Designing an antibody Fv against a DUF3135 domain-containing protein

How does an antibody grip a helical surface where acidic, basic and nonpolar side chains lie side by side? Any charge it covers needs a partner to replace lost water, and any oily patch needs a close fit. This site on a DUF3135 domain-containing protein from Pseudomonadota poses both problems. All structures and binding effects here are computed, not measured.

Target sequence: MAIHNLERLRQTLQELPRRQIALDAFCQTWRQQETLLNQLPPRYRQVMEDLLRRLETGSQFSEESCSYSQHELLDNLAVWLDKAHDAMQGHVG

Starting Fv: VH: EVQLVQSGAEVKKPGESLKISCKGSGYTSTSFTIGWVRQMPGKGLEWMGLILSAGLYTEYSPSFQGQVTISADKSITTAYLQWSSLKASDTAMYYCARPGFRLTPLLDSWGQGTLVTVSS VL: DIVMTQTPLSSPVTLGQPASISCRSSQSLVYSNGINRLSWLQQRPGQPPRLLIYEASNRFSGVPDRFSGSGAGTDFTLKISRVEAEDVGVYYCMQSYLIRLTFGGGTKVEIK

Predicted complex (target, then binder):
Amino acid sequence: MAIHNLERLRQTLQELPRRQIALDAFCQTWRQQETLLNQLPPRYRQVMEDLLRRLETGSQFSEESCSYSQHELLDNLAVWLDKAHDAMQGHVG
Amino acid sequence: EVQLVQSGAEVKKPGESLKISCKGSGYTSTSFTIGWVRQMPGKGLEWMGLILSAGLYTEYSPSFQGQVTISADKSITTAYLQWSSLKASDTAMYYCARPGFRLTPLLDSWGQGTLVTVSS
Amino acid sequence: DIVMTQTPLSSPVTLGQPASISCRSSQSLVYSNGINRLSWLQQRPGQPPRLLIYEASNRFSGVPDRFSGSGAGTDFTLKISRVEAEDVGVYYCMQSYLIRLTFGGGTKVEIK
Repeated sequence: MAIHNLERLRQTLQELPRRQIALDAFCQTWRQQETLLNQLPPRYRQVMEDLLRRLETGSQFSEESCSYSQHELLDNLAVWLDKAHDAMQGHVG
Repeated sequence: EVQLVQSGAEVKKPGESLKISCKGSGYTSTSFTIGWVRQMPGKGLEWMGLILSAGLYTEYSPSFQGQVTISADKSITTAYLQWSSLKASDTAMYYCARPGFRLTPLLDSWGQGTLVTVSS
Repeated sequence: DIVMTQTPLSSPVTLGQPASISCRSSQSLVYSNGINRLSWLQQRPGQPPRLLIYEASNRFSGVPDRFSGSGAGTDFTLKISRVEAEDVGVYYCMQSYLIRLTFGGGTKVEIK
């Protein structure tokens, strides 16, 4: 169940730079993953929220940082997902 | 172009503390991620863990949990590896490395290494 | 943890001849998106490791085309079509299926 949520989030990391999802919908999708987030230590939500806020702030206030900073923040969200995936696999395996 | 520069070689005695550093350059944001790799003399590579500097959380491999501390200072794009009490078995080369982007390669940039020698 | 087993431990090769290195994982490295989470690293004598191959078969930037990766699932191969003097070093496979990375034991390539 939670593994399917991870894959949806991973898909959004590909969609956002391709403009297949708007930034606000992207962030909402991530914030709405309560089942996943409740199964993880609370620091996961804190880290995710910090990265999402940075992503939103960069988009609103700097043209240079929108394309460049977005790429770096998406990479950090990808690492966050890999860590979450490992945590879920550790419980199963 | 990201470059990772590590602090210089250390010669220490058992029981002493140590903090080594890995400074990133070429970053344009405060969000940087660093992993640490140990290579004992004549041996292979061992993953120690990573830190997401933007998010203040770390991941440790089980054999290193509680043995070292991984930390970062976001304001100077620097990650640290720290021991409170060194052992002779901590003698090794320590590399920092940068994870890759998205689903693409991890460890696409490496520091030059910091040799730590612990002997009485 | 995922155990990565490399063979051979040492591969002495005549200059200009091919080398082949095998890597086997204790479980499938096929991620949920169908991608094999397997990389190859090169460590020349006295140098840090560098990335050669990612996702089993993709050459990293600046890596010569004499290096190729293949395989899927649990069985992977790195080939050097014609070994050059600069290829001397230790080669490691690495899984990134889990965020907690594990490496193979390494294969030393040397000119005989």

Numbering is sequential along each chain. Binder residues are marked VH or VL, and unmarked residues belong to the target. Each mutant is built on and compared with the baseline, the best design so far. Initially this is the starting Fv, which has no reliable modelled position on the target.

1. Does the mutant with VH R102G, T104G and P105I plus VL I99V enhance binding? Yes, predicted binding improves greatly, and this becomes the baseline. The backbone of VH G102 hydrogen-bonds to D75, while VH G104 and VH I105 brush the helix around D82. VL V99 rests against D82, K83 and D86, with a backbone hydrogen bond to D86. Adding glycines and removing a proline may let CDR-H3 fit the helix, though no single substitution can be credited.

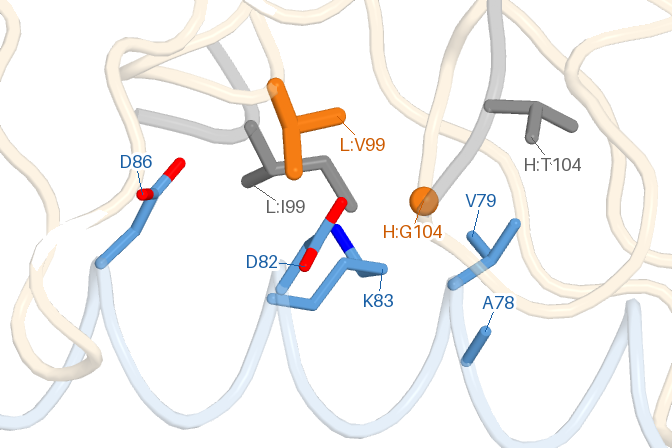
VL I99V and VH T104G beside target A78, V79, D82, K83 and D86, with old side chains gray, new ones orange and target residues blue. Each close-up shows one of several predicted models, with close polar atoms joined by dashes; some don't hold up in repeat predictions, and the text doesn't count them.

2. Does VL R37W improve, impair or maintain binding? It is predicted to impair it severely. VL R37 forms a salt bridge with D82, despite lying near the like charge of R10. With tryptophan, the Fv has no dependable placement. The salt bridge apparently outweighs the repulsion, although the ring's bulk may also hurt.

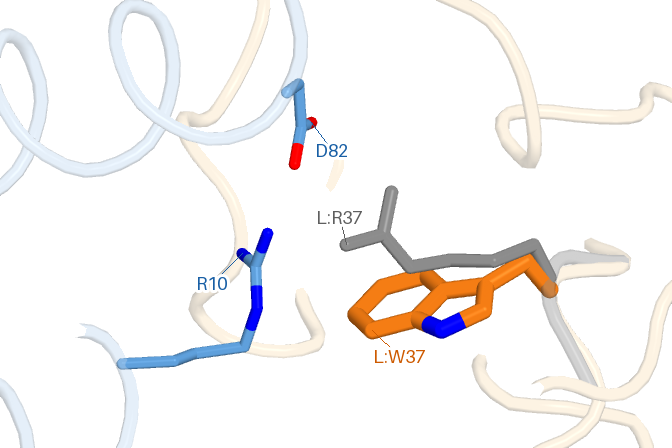
VL R37W, overlaid on the baseline pose, with target R10 and D82.

3. Is combining VH S31N, F32S and L103H with VL R37N deleterious? Yes, strongly so in the prediction, which yields no credible complex. The original VH residues make only glancing contacts, whereas VL R37 pairs with D82. Losing that charge pair is again a plausible cause, but the other substitutions may contribute.

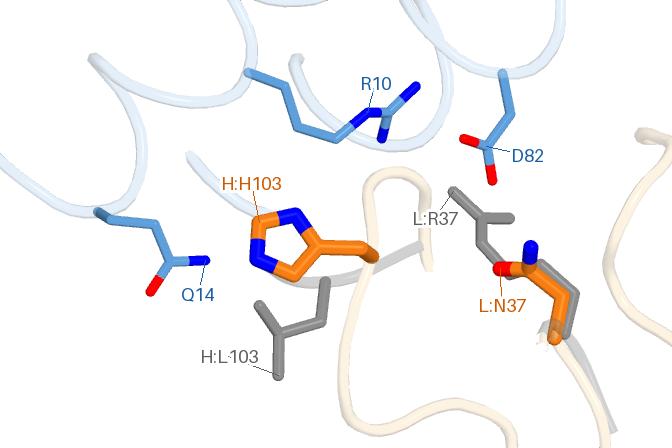
VH L103H and VL R37N, overlaid on the baseline pose, with target R10, Q14 and D82.

4. Does the VH G55K and Y57S mutant enhance binding? No, predicted binding falls sharply, and the Fv cannot be placed reliably. In the baseline's CDR-H2, VH G55 grazes D50, while VH Y57 lies against K83 and hydrogen-bonds to it. This mutant alone cannot separate the effect of adding lysine from that of replacing tyrosine.

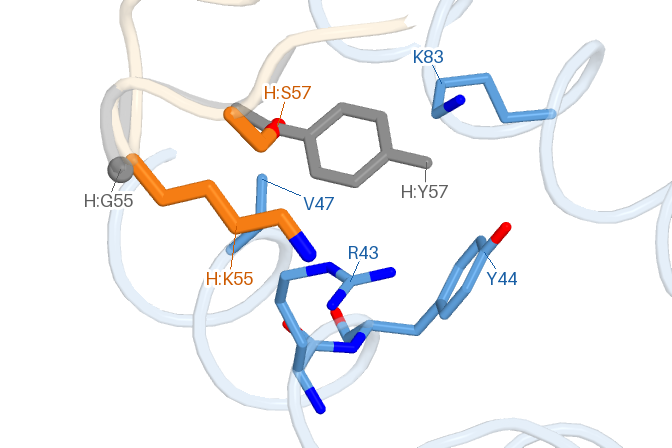
VH Y57S and G55K with target R43, Y44, V47 and K83.

5. Do VH Y57F and I105P improve, impair or maintain binding? They are expected to impair it greatly, leaving no trustworthy pose. Phenylalanine lacks the hydroxyl that VH Y57 can offer K83. Proline replaces a light contact with V79 and D82, restricts the backbone and removes its amide hydrogen. A stiffened CDR-H3 may be responsible, but neither substitution is isolated.

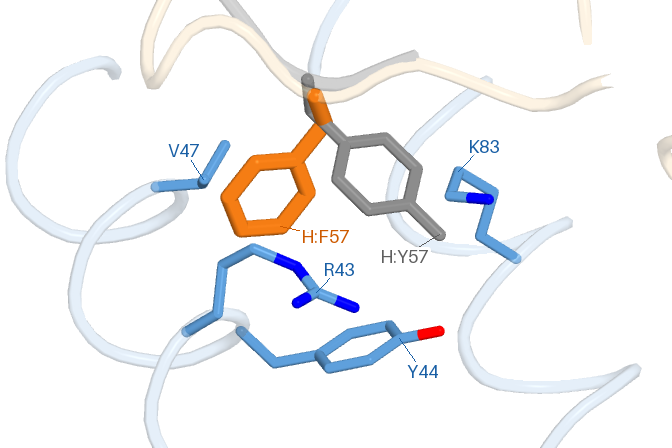
VH Y57F with target R43, Y44, V47 and K83.

6. Is VH G55K alone deleterious? Yes, the computed loss is large. The glycine only skims D50, yet lysine leaves the complex without a settled arrangement. This position probably has little room or needs glycine's backbone freedom. The substitution could by itself account for mutant 4.

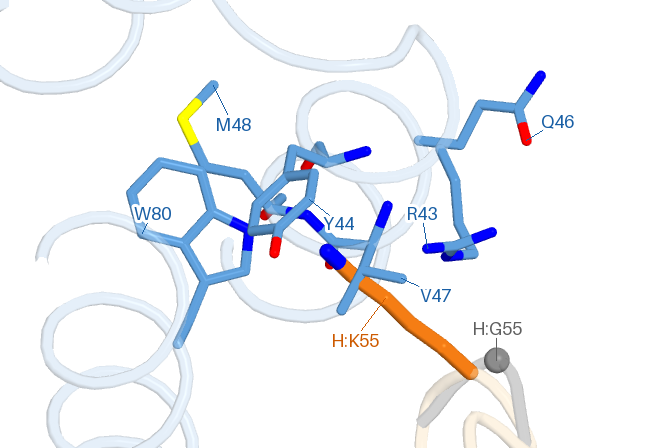
VH G55K with target R43, Y44, Q46, V47, M48 and W80.

7. Does VH Y57G enhance binding? Yes, predicted binding improves, and the substitution joins the baseline. The hydrogen bond and close packing with K83 give way to a faint contact, but neighbouring VH L56 now settles against R43, Y44 and V47. Glycine seems to let the loop seat its leucine on this partly nonpolar patch, a gain worth more than the tyrosine's own contacts.

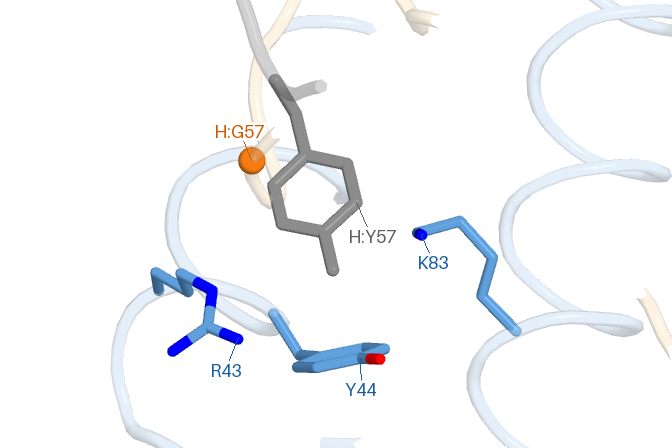
VH Y57G with target R43, Y44 and K83.

8. Do VH F101G and D108S improve, impair or maintain binding? They are predicted to improve it, and both are carried forward. VH G101 gives up the phenylalanine's packing against H71 and D75 but keeps the backbone hydrogen bond to D75. VH position 108 has no lasting target contact before or after. These contacts do not explain the gain, though CDR-H3 may adopt its bound shape more easily.

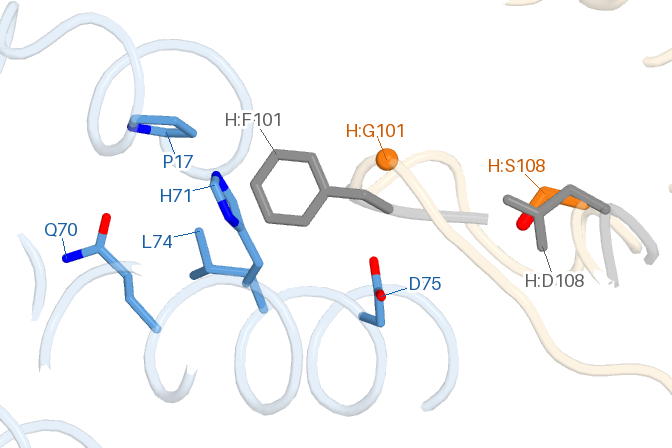
VH F101G and D108S with target P17, Q70, H71, L74 and D75.

9. Are VH L56F and L106V deleterious? No, they are roughly neutral in the prediction, and the baseline stays. Phenylalanine covers the same residues as VH L56, namely R43, Y44, V47, W80 and K83, suggesting that either side chain suits this patch. VH position 106 makes no steady contact either way. Some contacts elsewhere lapse at little apparent cost, including the hydrogen bond from VH G102 to Q14.

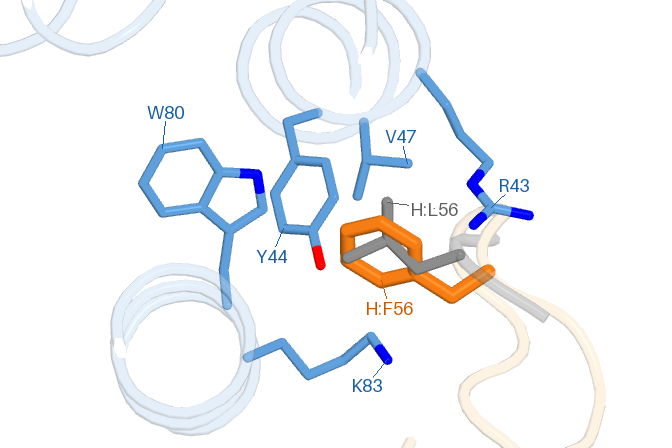
VH L56F with target R43, Y44, V47, W80 and K83.

10. Does the mutant with VH P99I, G102Y and G104F plus VL Y31R enhance binding? No, modelled binding is far weaker. VH Y102 reaches H71, VH F104 meets L13 and Q14, and VL R31 forms a salt bridge with D82. However, the backbone hydrogen bonds from VH G102 to Q14 and D75, VH I105 to D82 and VH T33 to N76 disappear. VH position 99 loosens from V79, and VL position 31 trades a hydrogen bond to R10 for a like-charge approach. The added bulk plausibly pushes the CDR-H3 backbone off the helix.

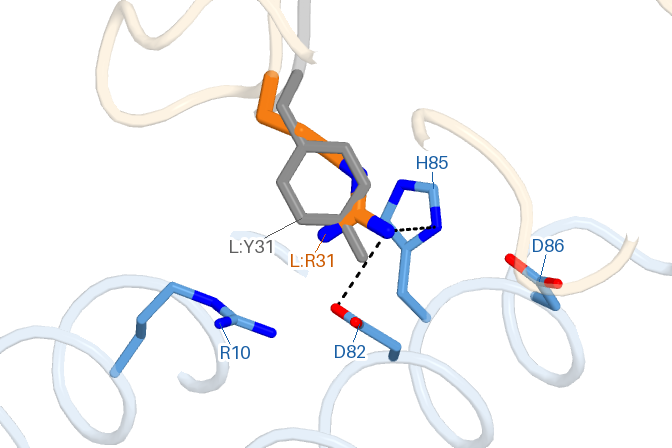
VL Y31R with target R10, D82, H85 and D86.

11. Do VH G104R and VL Y97F improve, impair or maintain binding? They are expected to impair it. VH G104 sits lightly by A78, V79 and D82, whereas arginine only brushes A78 and finds no salt bridge. VL F97 keeps a faint contact with D86 but not Q89. Elsewhere VH T28 and VH L103 gain packing, while VH T33 loses its backbone bond to N76 and VH P99 its hold on V79. Those losses may outweigh the gains.

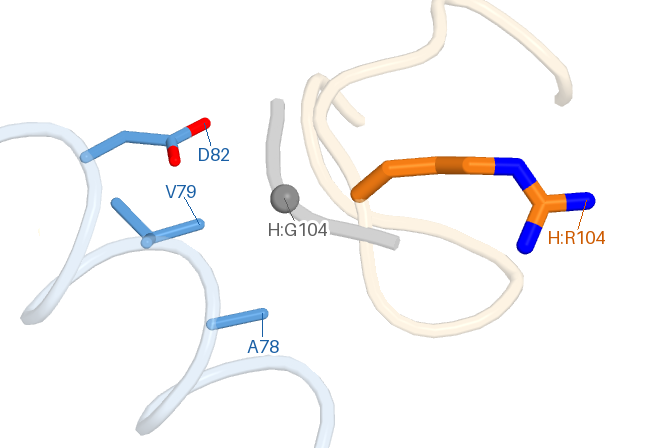
VH G104R with target A78, V79 and D82.

12. Are VH T28N and E59G deleterious? No, computed binding is about the same, and neither is kept. VH T28 hydrogen-bonds to S69 and E72, while asparagine merely grazes S69. VH position 59 stays in marginal contact with K83. The lost bonds seem to be worth little, perhaps because water replaces them readily.

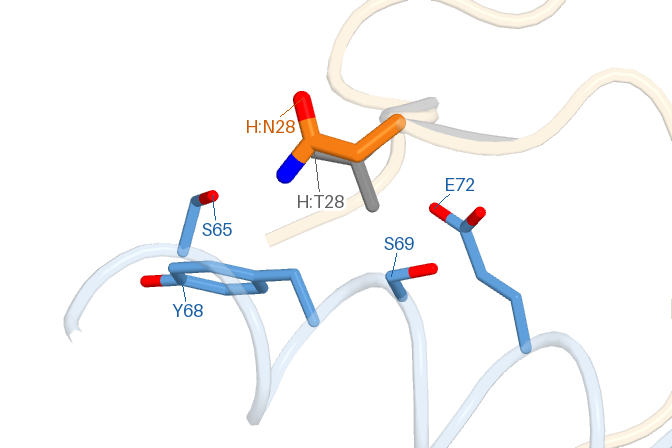
VH T28N with target S65, Y68, S69 and E72.

13. Does combining VH G55L and G102Y with VL S32I and R100K enhance binding? No, predicted binding drops steeply, and no convincing pose remains. In the baseline, VH G55 skims V47, the VH G102 backbone bonds to Q14 and D75, and both VL residues make only slight contacts. The glycine replacements are the likelier causes, given mutants 6 and 10.

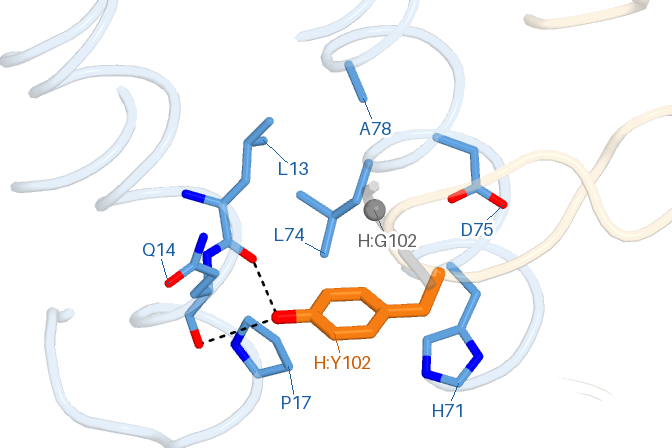
VH G102Y with target L13, Q14, P17, H71, L74, D75 and A78.

14. Do VH T28Q and S31Y improve, impair or maintain binding? They are predicted to roughly maintain it, so the baseline stands. VH Q28 exchanges side-chain hydrogen bonds for packing against Y68 and S69. VH Y31 gives up a hydrogen bond to R54 and spreads across D50, L51, R54 and L73. Their backbone bonds to E72 and N76 survive, although neighbouring residues lose some contacts. New packing appears to balance the losses.

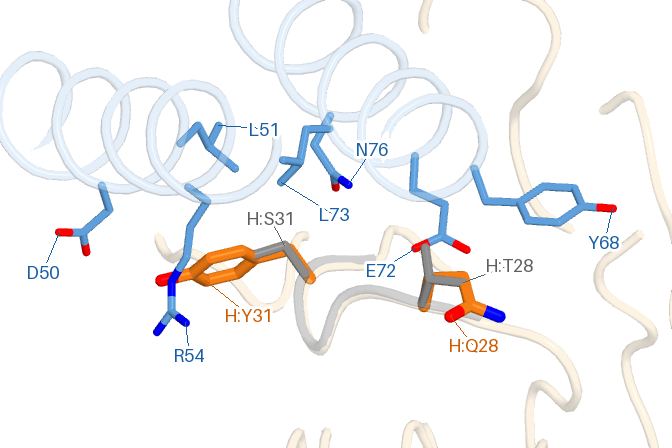
VH S31Y and T28Q with target D50, L51, R54, Y68, E72, L73 and N76.

15. Is combining VH F32Y and L56I with VL S32D and N33D deleterious? Yes, the predicted damage is large, and the Fv's placement becomes uncertain. In the baseline, VL S32 lies near E7 and VL N33 bonds to it through the backbone, so aspartates here may be repelled. Isoleucine may also fit the VH L56 patch poorly, whereas VH F32 has only a light contact with N76 to lose. The causes cannot be separated.

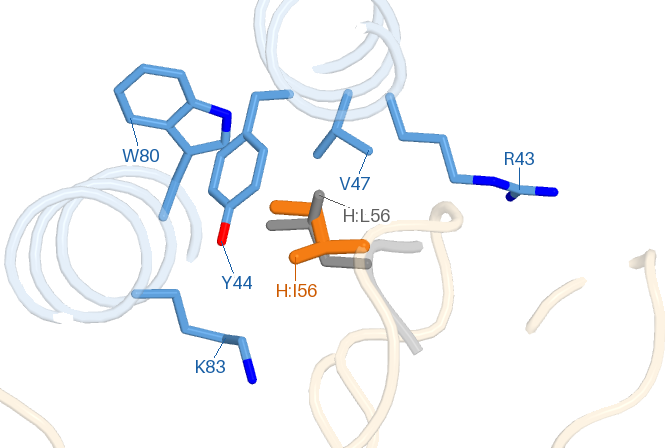
VH L56I with target R43, Y44, V47, W80 and K83.

The best design is mutant 8, carrying VH Y57G, F101G, R102G, T104G, P105I and D108S with VL I99V. It is predicted to bind far better than the start, with moderate confidence in its modelled interface.

Final sequence: VH: EVQLVQSGAEVKKPGESLKISCKGSGYTSTSFTIGWVRQMPGKGLEWMGLILSAGLGTEYSPSFQGQVTISADKSITTAYLQWSSLKASDTAMYYCARPGGGLGILLSSWGQGTLVTVSS VL: DIVMTQTPLSSPVTLGQPASISCRSSQSLVYSNGINRLSWLQQRPGQPPRLLIYEASNRFSGVPDRFSGSGAGTDFTLKISRVEAEDVGVYYCMQSYLVRLTFGGGTKVEIK

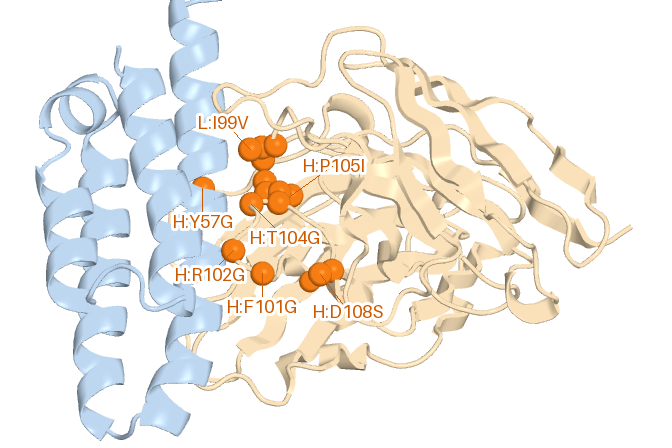
The final complex, with the target pale blue, the binder pale orange and side chains that differ from the start as orange spheres.

The predictions favor a binder that brings its backbone close to the helix running from E72 to D86. In CDR-H3, glycines at VH 101 and 102 bond to D75, while nonpolar VH P99 and VH I105 cover V79. The VH S31 and VH T33 backbones engage N76, and VL V99 engages D86. The acids D75 and D82 pair with VH R98 and VL R37, respectively. On the flanks, the models favor leucine or phenylalanine at VH 56 between glycines, with VL Y31 against R10 and neutral VL N33 against E7. Side chains at VH 28, 31 and 59 appear more forgiving.

The predictions argue most directly against lysine at VH 55 and tryptophan at VL 37. Combined substitutions also warn, less certainly, against bulk at VH 102 or 104, proline at VH 105 and acidic side chains facing E7.